The target is the chemotaxis protein CheW from Clostridium, possibly a single domain of it: MDYEKILIFNIAGSEFAISIKEVHRILNQCHITFIPEKEYFIEGIIDYSDDVLNVINLAKLFSIEERDEEELTLIIVTKEDKKVALKTNGVSKIIDLNLENKKSIPQLAFEEGNFFSEVVKFEGKLVILLDIEKILRFA

The starting binder is a nanobody, numbered sequentially along its chain: QVQLQESGGGLVQAGGSLRLSCVASGRIDPDNLMVWFRQAPGKERKFVAAILLGPKKYAESVKGRFTISRDNAKNTVHLQMNSLKPEDTAVYYCHSEDLFSGVQYWGKGTQVTVSS

Predicted starting complex, target first:
Amino acid sequence: MDYEKILIFNIAGSEFAISIKEVHRILNQCHITFIPEKEYFIEGIIDYSDDVLNVINLAKLFSIEERDEEELTLIIVTKEDKKVALKTNGVSKIIDLNLENKKSIPQLAFEEGNFFSEVVKFEGKLVILLDIEKILRFA
Amino acid sequence: QVQLQESGGGLVQAGGSLRLSCVASGRIDPDNLMVWFRQAPGKERKFVAAILLGPKKYAESVKGRFTISRDNAKNTVHLQMNSLKPEDTAVYYCHSEDLFSGVQYWGKGTQVTVSS
């Protein structure tokens, strides 16, 4: 049986996941500097160590309605020397995902700009797996 | 067992608005993929909009004008269509798919006609 560790997190009531191997850091309290005139999905920037990272608003990227007073959790992801921060509404847990339980999302609905590669059911709930590489190239 | 029924179609002038509804006869899992397609006479059926959980996706031709939404308590999916154009004229179909079982449901469609 092949397994992959995934980090499950929430965005506006929906659950998403990424491979733990792509997670660099989780920040629960962070000041985001707002930047006008950026792409609609850029919330702002943060200072992290010696870097300035874009903060991607995943809810806006996915056309999900936000609530301004939800908790803020940033997940810093890295792939191929690129780092960005993902704005989320909280990290739930880390689980071992059985790779046999993944299903592809039909191309008819999410062909272009598809950041969702697969879905999995965990404890009776659907969790959407994100394609971090596509998100990083888009940003 | 589950049947989808669209409503809200009709004749409207260019620039007008319509709100389509798709009601399921039985309980549809909130996790089902819900999609609107449309088919103009003599043309292939084309994707319009989809919603999976919270995430939504739109065809470029309707982005900014159409909004998909779902009300799980009422087993209903809506398509709000604003700033309608004659090229939006088509039969609009509601579609549901359970991503794990592959079970699909289709509605019978509702006609939307946009006159100039």

All structures and binding outcomes here are computed; none has been measured.

## Design 1: K57L+E97L

In the starting binder, K57 of CDR2 rests against target F110, and E97 of CDR3 only grazes target P106. Our model estimates that K57L+E97L boosts binding, and this becomes the running best.

L57 now meets target N114, and L97 sits against P106. Binder L99 and F100 add contacts, while G54 loses its hydrogen bond to target S14. Shedding two charges probably suits this largely nonpolar surface, though neither edit can be credited alone.

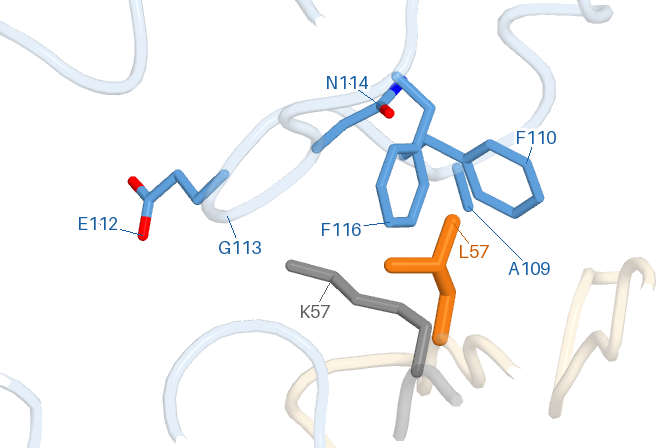
K57L near target F110, N114 and F116, with the old side chain gray, the new one orange and target residues blue. The close-ups each come from a single predicted structure, whose polar contacts are dashed; the description keeps to bonds found in a majority of the models.

## Design 2: L52Y

Binder L52, in CDR2, leans on I128 in a target strand. Following L52Y, predicted binding is reduced, and leucine stays.

The tyrosine keeps I128 and also reaches target V119, so an added contact does not ensure a gain. Its rigid ring and polar tip may fit these aliphatic side chains less well than leucine does.

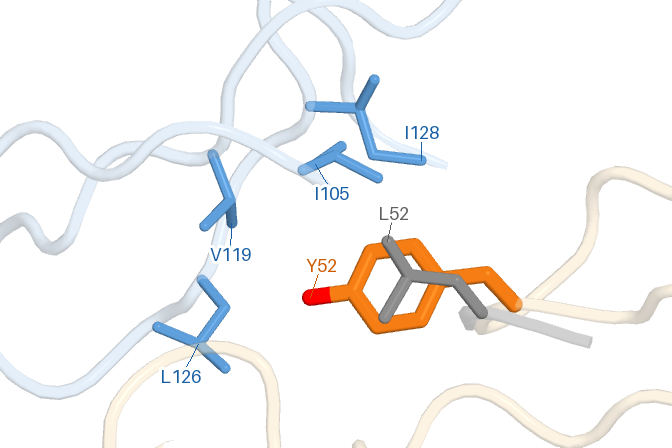
L52Y with target I105, V119, L126 and I128.

## Design 3: L52D+L53Y

Binder L52 and its CDR2 neighbor L53 both touch target I128. When L52D+L53Y is introduced into the running best, modelled binding is greatly weakened, and both edits are dropped.

No reliable placement emerges, so there are no new contacts to read. Burying a carboxylate beside I128 would be costly, but the tyrosine could also be responsible.

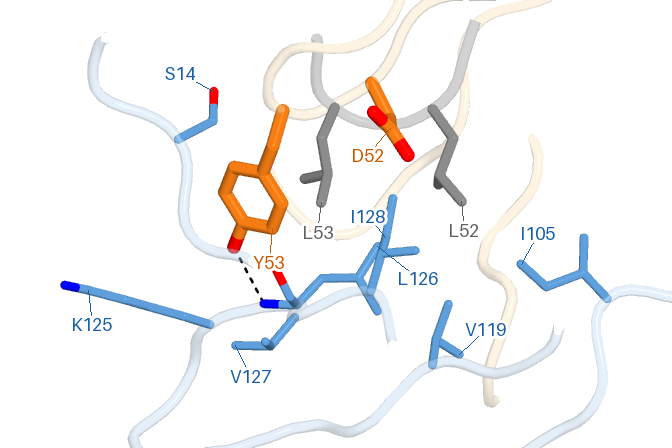
L52D+L53Y with target S14, V119, L126 and I128.

## Design 4: L53Y+P55H

Binder L53 touches target I128, while P55, also in CDR2, nestles among target F16, F116 and I128. The L53Y+P55H variant probably binds the target much worse, by prediction, and is set aside.

The binder shifts position. Y53 lies against target S14, F16, I64 and I128, while H55 hydrogen-bonds to the backbones of F62 and G113 and touches F115 and F116. Two enlarged side chains may push the loop out of its seat, but their separate effects are unknown.

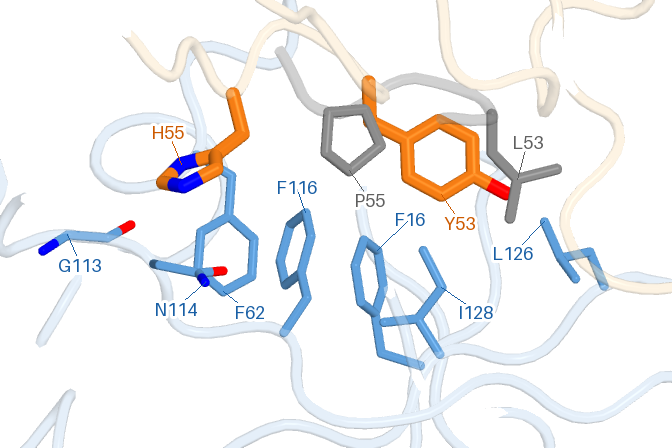
L53Y+P55H with target F16, F62, G113, F116 and I128.

## Design 5: L57T

Binder L57 contacts N114 in a target loop. If L57T is made, predicted binding is likely to be comparable, so the running best keeps leucine.

Threonine retains N114 and adds target L108, and binder K56 gains a hydrogen bond to the backbone of target S63. Position 57 apparently accepts a smaller, more polar residue and does not depend on leucine's bulk.

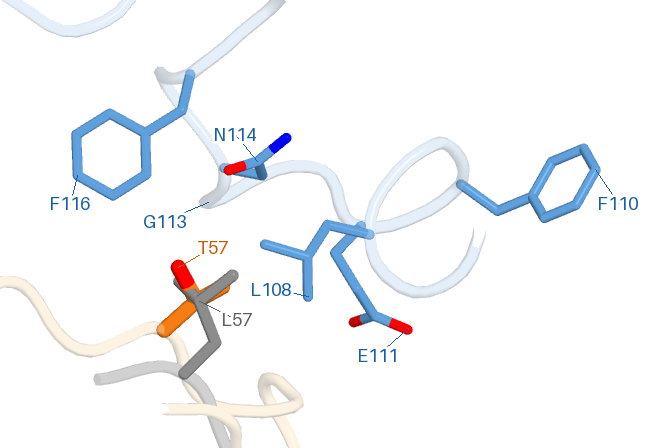
L57T with target L108, F110, N114 and F116.

## Design 6: P55G

The ring of binder P55 sits against target F16, F116 and I128. Computed binding under P55G is impaired, and the edit is discarded.

Glycine only brushes target F62, I64 and F116. Although the backbone of binder L53 gains a hydrogen bond to target S14, having no side chain at 55 probably leaves a hydrophobic hollow unfilled and loosens the loop.

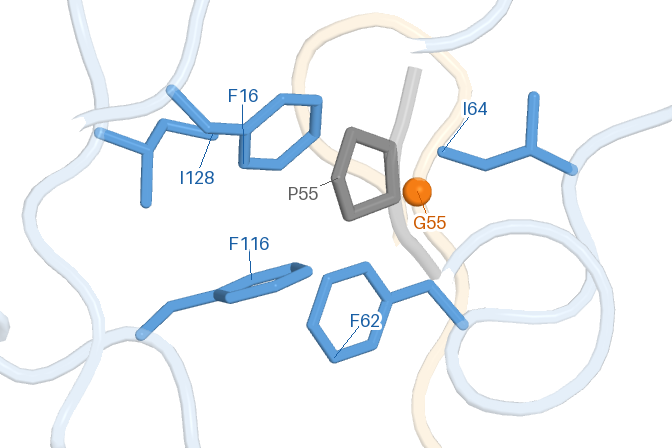
P55G with target F16, F62, I64, F116 and I128.

## Design 7: P55A

This edit replaces the same binder proline, which touches target F16, F116 and I128, with alanine. Our model estimates that P55A strengthens binding, and it joins the running best.

The methyl group meets target F62 and F116, and binder L53 now reaches target V127. Alanine plausibly supplies the nonpolar contact that glycine lacks without proline's backbone constraint. A snug site would also fit the poor result of the histidine-containing pair.

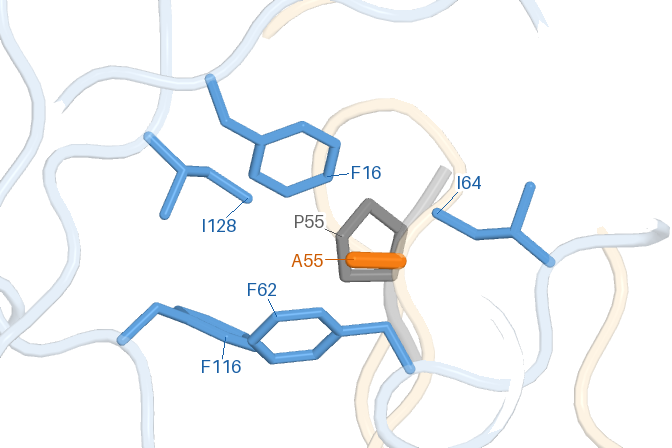
P55A with target F16, F62, F116 and I128.

## Design 8: L52E+A55G

In the running best, binder L52 contacts target F116 and I128, and A55 contacts target F62 and F116. Following L52E+A55G, predicted binding falls sharply, and neither edit is kept.

The model cannot settle on a complex. Both edits are suspect: one brings charge to a hydrophobic patch, and the other installs the glycine that fared poorly in design 6.

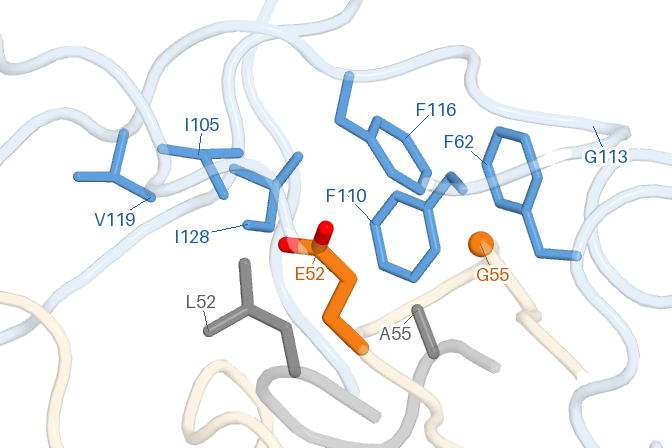
L52E+A55G with target F62, F116, V119 and I128.

## Design 9: L52N

Binder L52, lying against target F116 and I128, is now changed alone. When L52N is introduced, modelled binding is severely weakened, so leucine remains.

The binder's placement is again uncertain. Asparagine is neutral and close to leucine in size, which suggests that polarity alone is enough to upset this site. That fits both designs with an acid at 52.

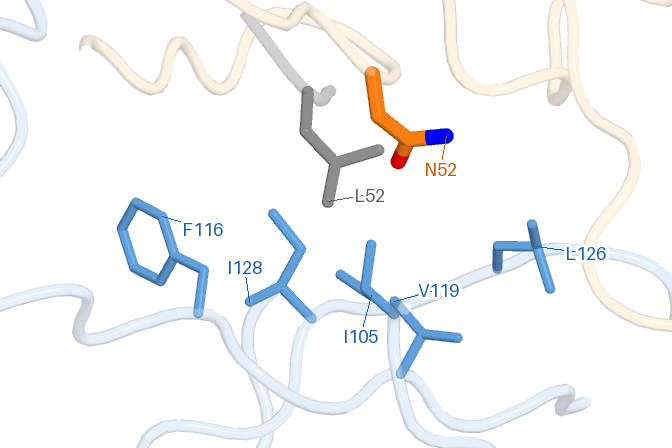
L52N with target I105, F116, V119, L126 and I128.

## Design 10: F100S

Binder F100, in CDR3, spans target N101, K103, K121 and L126. The F100S variant is predicted to bind worse and is not carried forward.

Serine is left with a backbone hydrogen bond to target K103. Elsewhere, binder F47 meets target E111 and binder K63 hydrogen-bonds to target Y40. These gains apparently cannot replace a ring that covers L126 and, presumably, the nonpolar stems of both lysines.

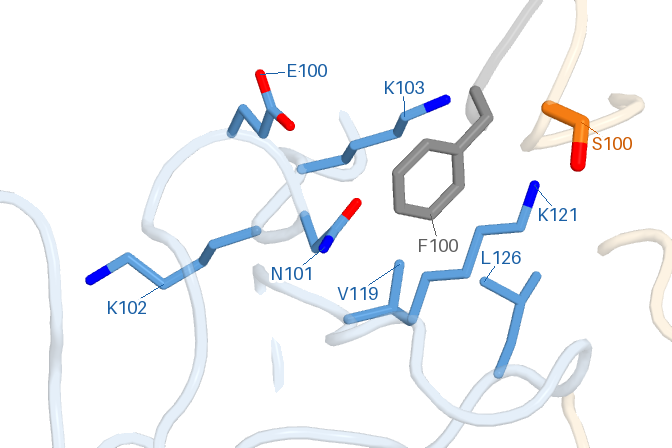
F100S with target N101, K103, V119, K121 and L126.

## Design 11: K56W

Binder K56, in CDR2, forms a backbone-to-backbone hydrogen bond with target F62. If K56W is made, binding is expected to be poorer, so lysine is retained.

Tryptophan lies against target S63, but the backbone bond is gone, even as binder L33, V35 and L52 gain contacts. The bulky indole may pull the main chain out of alignment with F62.

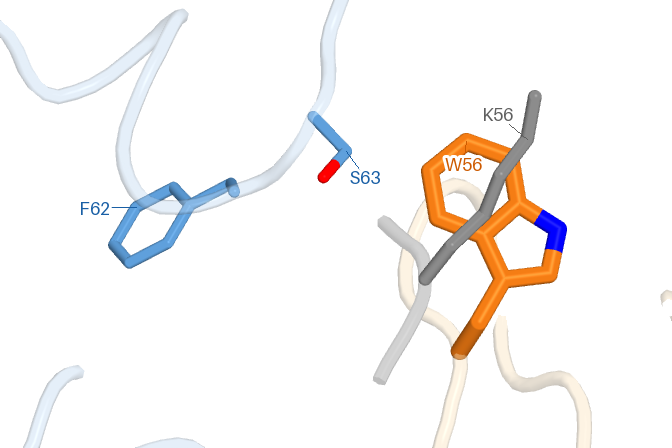
K56W with target F62 and S63.

## Design 12: G54F

Binder G54, in CDR2, makes only a glancing contact with target I64. Predicted binding under G54F is impaired, and glycine stays.

The new ring meets target S14, while binder L53 loses target L126 and V127. A small polar serine offers phenylalanine little, and the loop may need glycine's compactness or backbone freedom here.

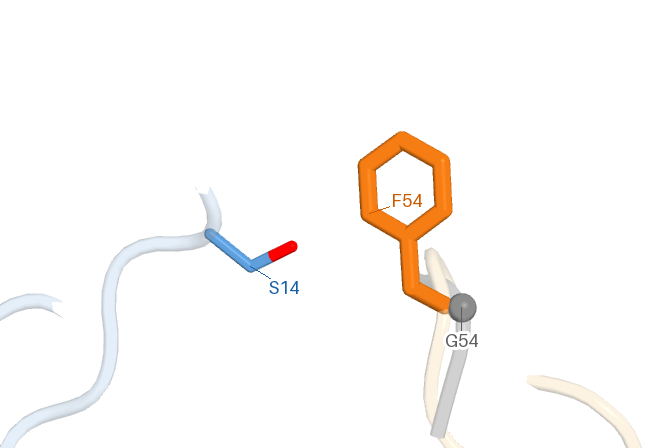
G54F with target S14.

## Design 13: Y58W

Binder Y58, in CDR2, just skims target S63. Our model estimates that Y58W diminishes binding, and the running best is unchanged.

Tryptophan also does no more than skim S63. Nearby, binder L53 trades target V127 for a backbone hydrogen bond to S14, and binder F47 and A55 add contacts. These changes do not clearly explain the loss.

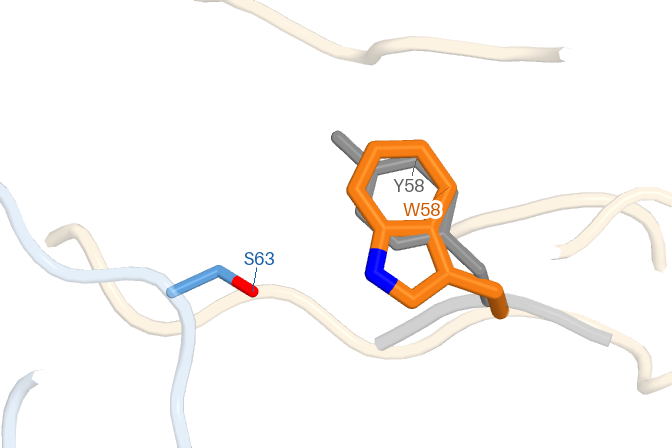
Y58W with target S63.

## Design 14: L53G

Binder L53 lies along target L126, V127 and I128. Following L53G, predicted binding is enhanced, and the edit enters the running best.

Glycine itself hardly reaches L126, but binder L52 now contacts that residue, and D31 of CDR1 forms a salt bridge with target K121. Removing the side chain may let its neighbors settle closer to the target strand. This is consistent with both Y53 designs faring badly, though each carried a second edit.

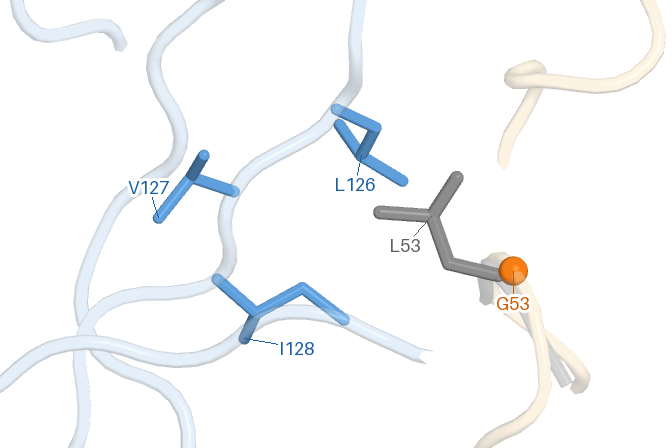
L53G with target L126, V127 and I128.

## Design 15: L52Y

With glycine now beside it, binder L52 touches target L126 and I128. When L52Y is introduced into this running best, modelled binding is greatly weakened, and leucine is kept.

Tyrosine holds I128 and hydrogen-bonds to the backbone of L126, but binder D31 loses its salt bridge to target K121, and binder F47 loses target A109. The ring may undo the closer fit that L53G allows. Tyrosine fares worse than leucine in both backgrounds.

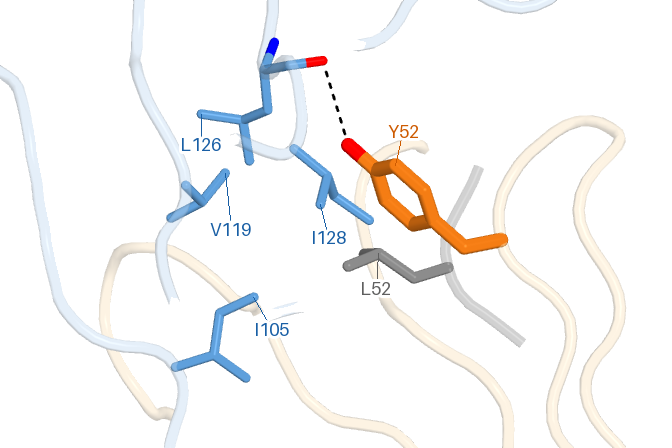
L52Y with target I105, V119, L126 and I128.

## Design 16: L97V+L99I

In CDR3, binder L97 touches target P106, and L99 touches target I105, P106 and V119. The L97V+L99I variant probably binds the target better, according to the model, and becomes the running best.

V97 meets target Q107, while I99 keeps I105 and V119 and exchanges P106 for K103. Binder L33 also reaches Q107, and F47 moves from target A109 to L108 and E111, while L57 loses F110 and F116. The β-branched side chains may seat CDR3 better around the short helix at Q107 and L108, though neither edit is tested alone.

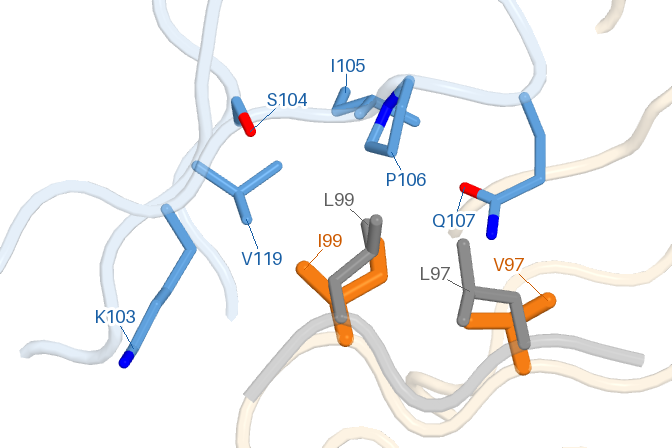
L97V+L99I with target K103, I105, P106, Q107 and V119.

## What CheW wants from a binder

The best design overall is design 16, which carries L53G, P55A, K57L, E97V and L99I relative to the start. It is predicted to bind far better than the starting nanobody, with a confidently modelled interface.

Its sequence is: QVQLQESGGGLVQAGGSLRLSCVASGRIDPDNLMVWFRQAPGKERKFVAAILGGAKLYAESVKGRFTISRDNAKNTVHLQMNSLKPEDTAVYYCHSVDIFSGVQYWGKGTQVTVSS

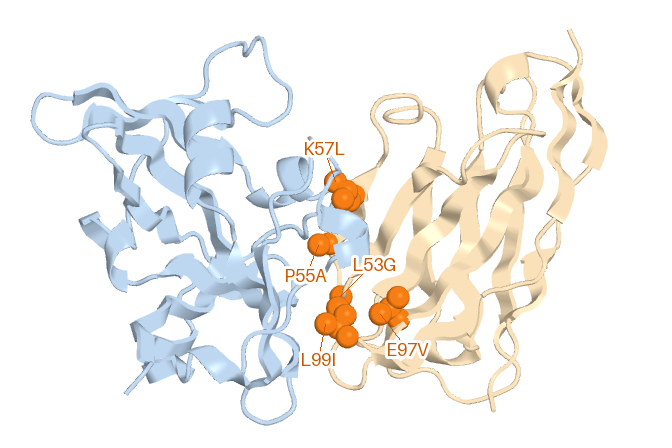
The whole final complex, with the target pale blue, the binder pale orange and side chains that differ from the start as orange spheres.

The predictions favor a compact CDR2 over the target's hydrophobic patch. Binder position 52 does best with leucine against target L126 and I128, and position 55 with alanine against target F16 and F116. Glycine is preferred at 53 and 54. The main chain matters too, with binder G54 hydrogen-bonding to target S14 and binder K56 to the backbone of target F62. Position 57 is more forgiving, taking leucine or threonine.

In CDR3, the predictions favor phenylalanine at 100, covering target K103, V119, V120, K121 and L126, with valine at 97 and isoleucine at 99 as a pair. Binder L33 and F47 flank target L108. Charge finds a place in CDR1, where D29 and D31 both form salt bridges with target K121, although neither is tested by an edit.

The predictions argue against polar, acidic or tyrosine side chains at 52, glycine at 55, serine at 100, and added aromatic bulk at 54, 56 or 58. Tyrosine at 53 and histidine at 55 are also doubtful, on evidence from paired edits only. Across CDR2, the modelled gains come more readily from trimming side chains than from enlarging them.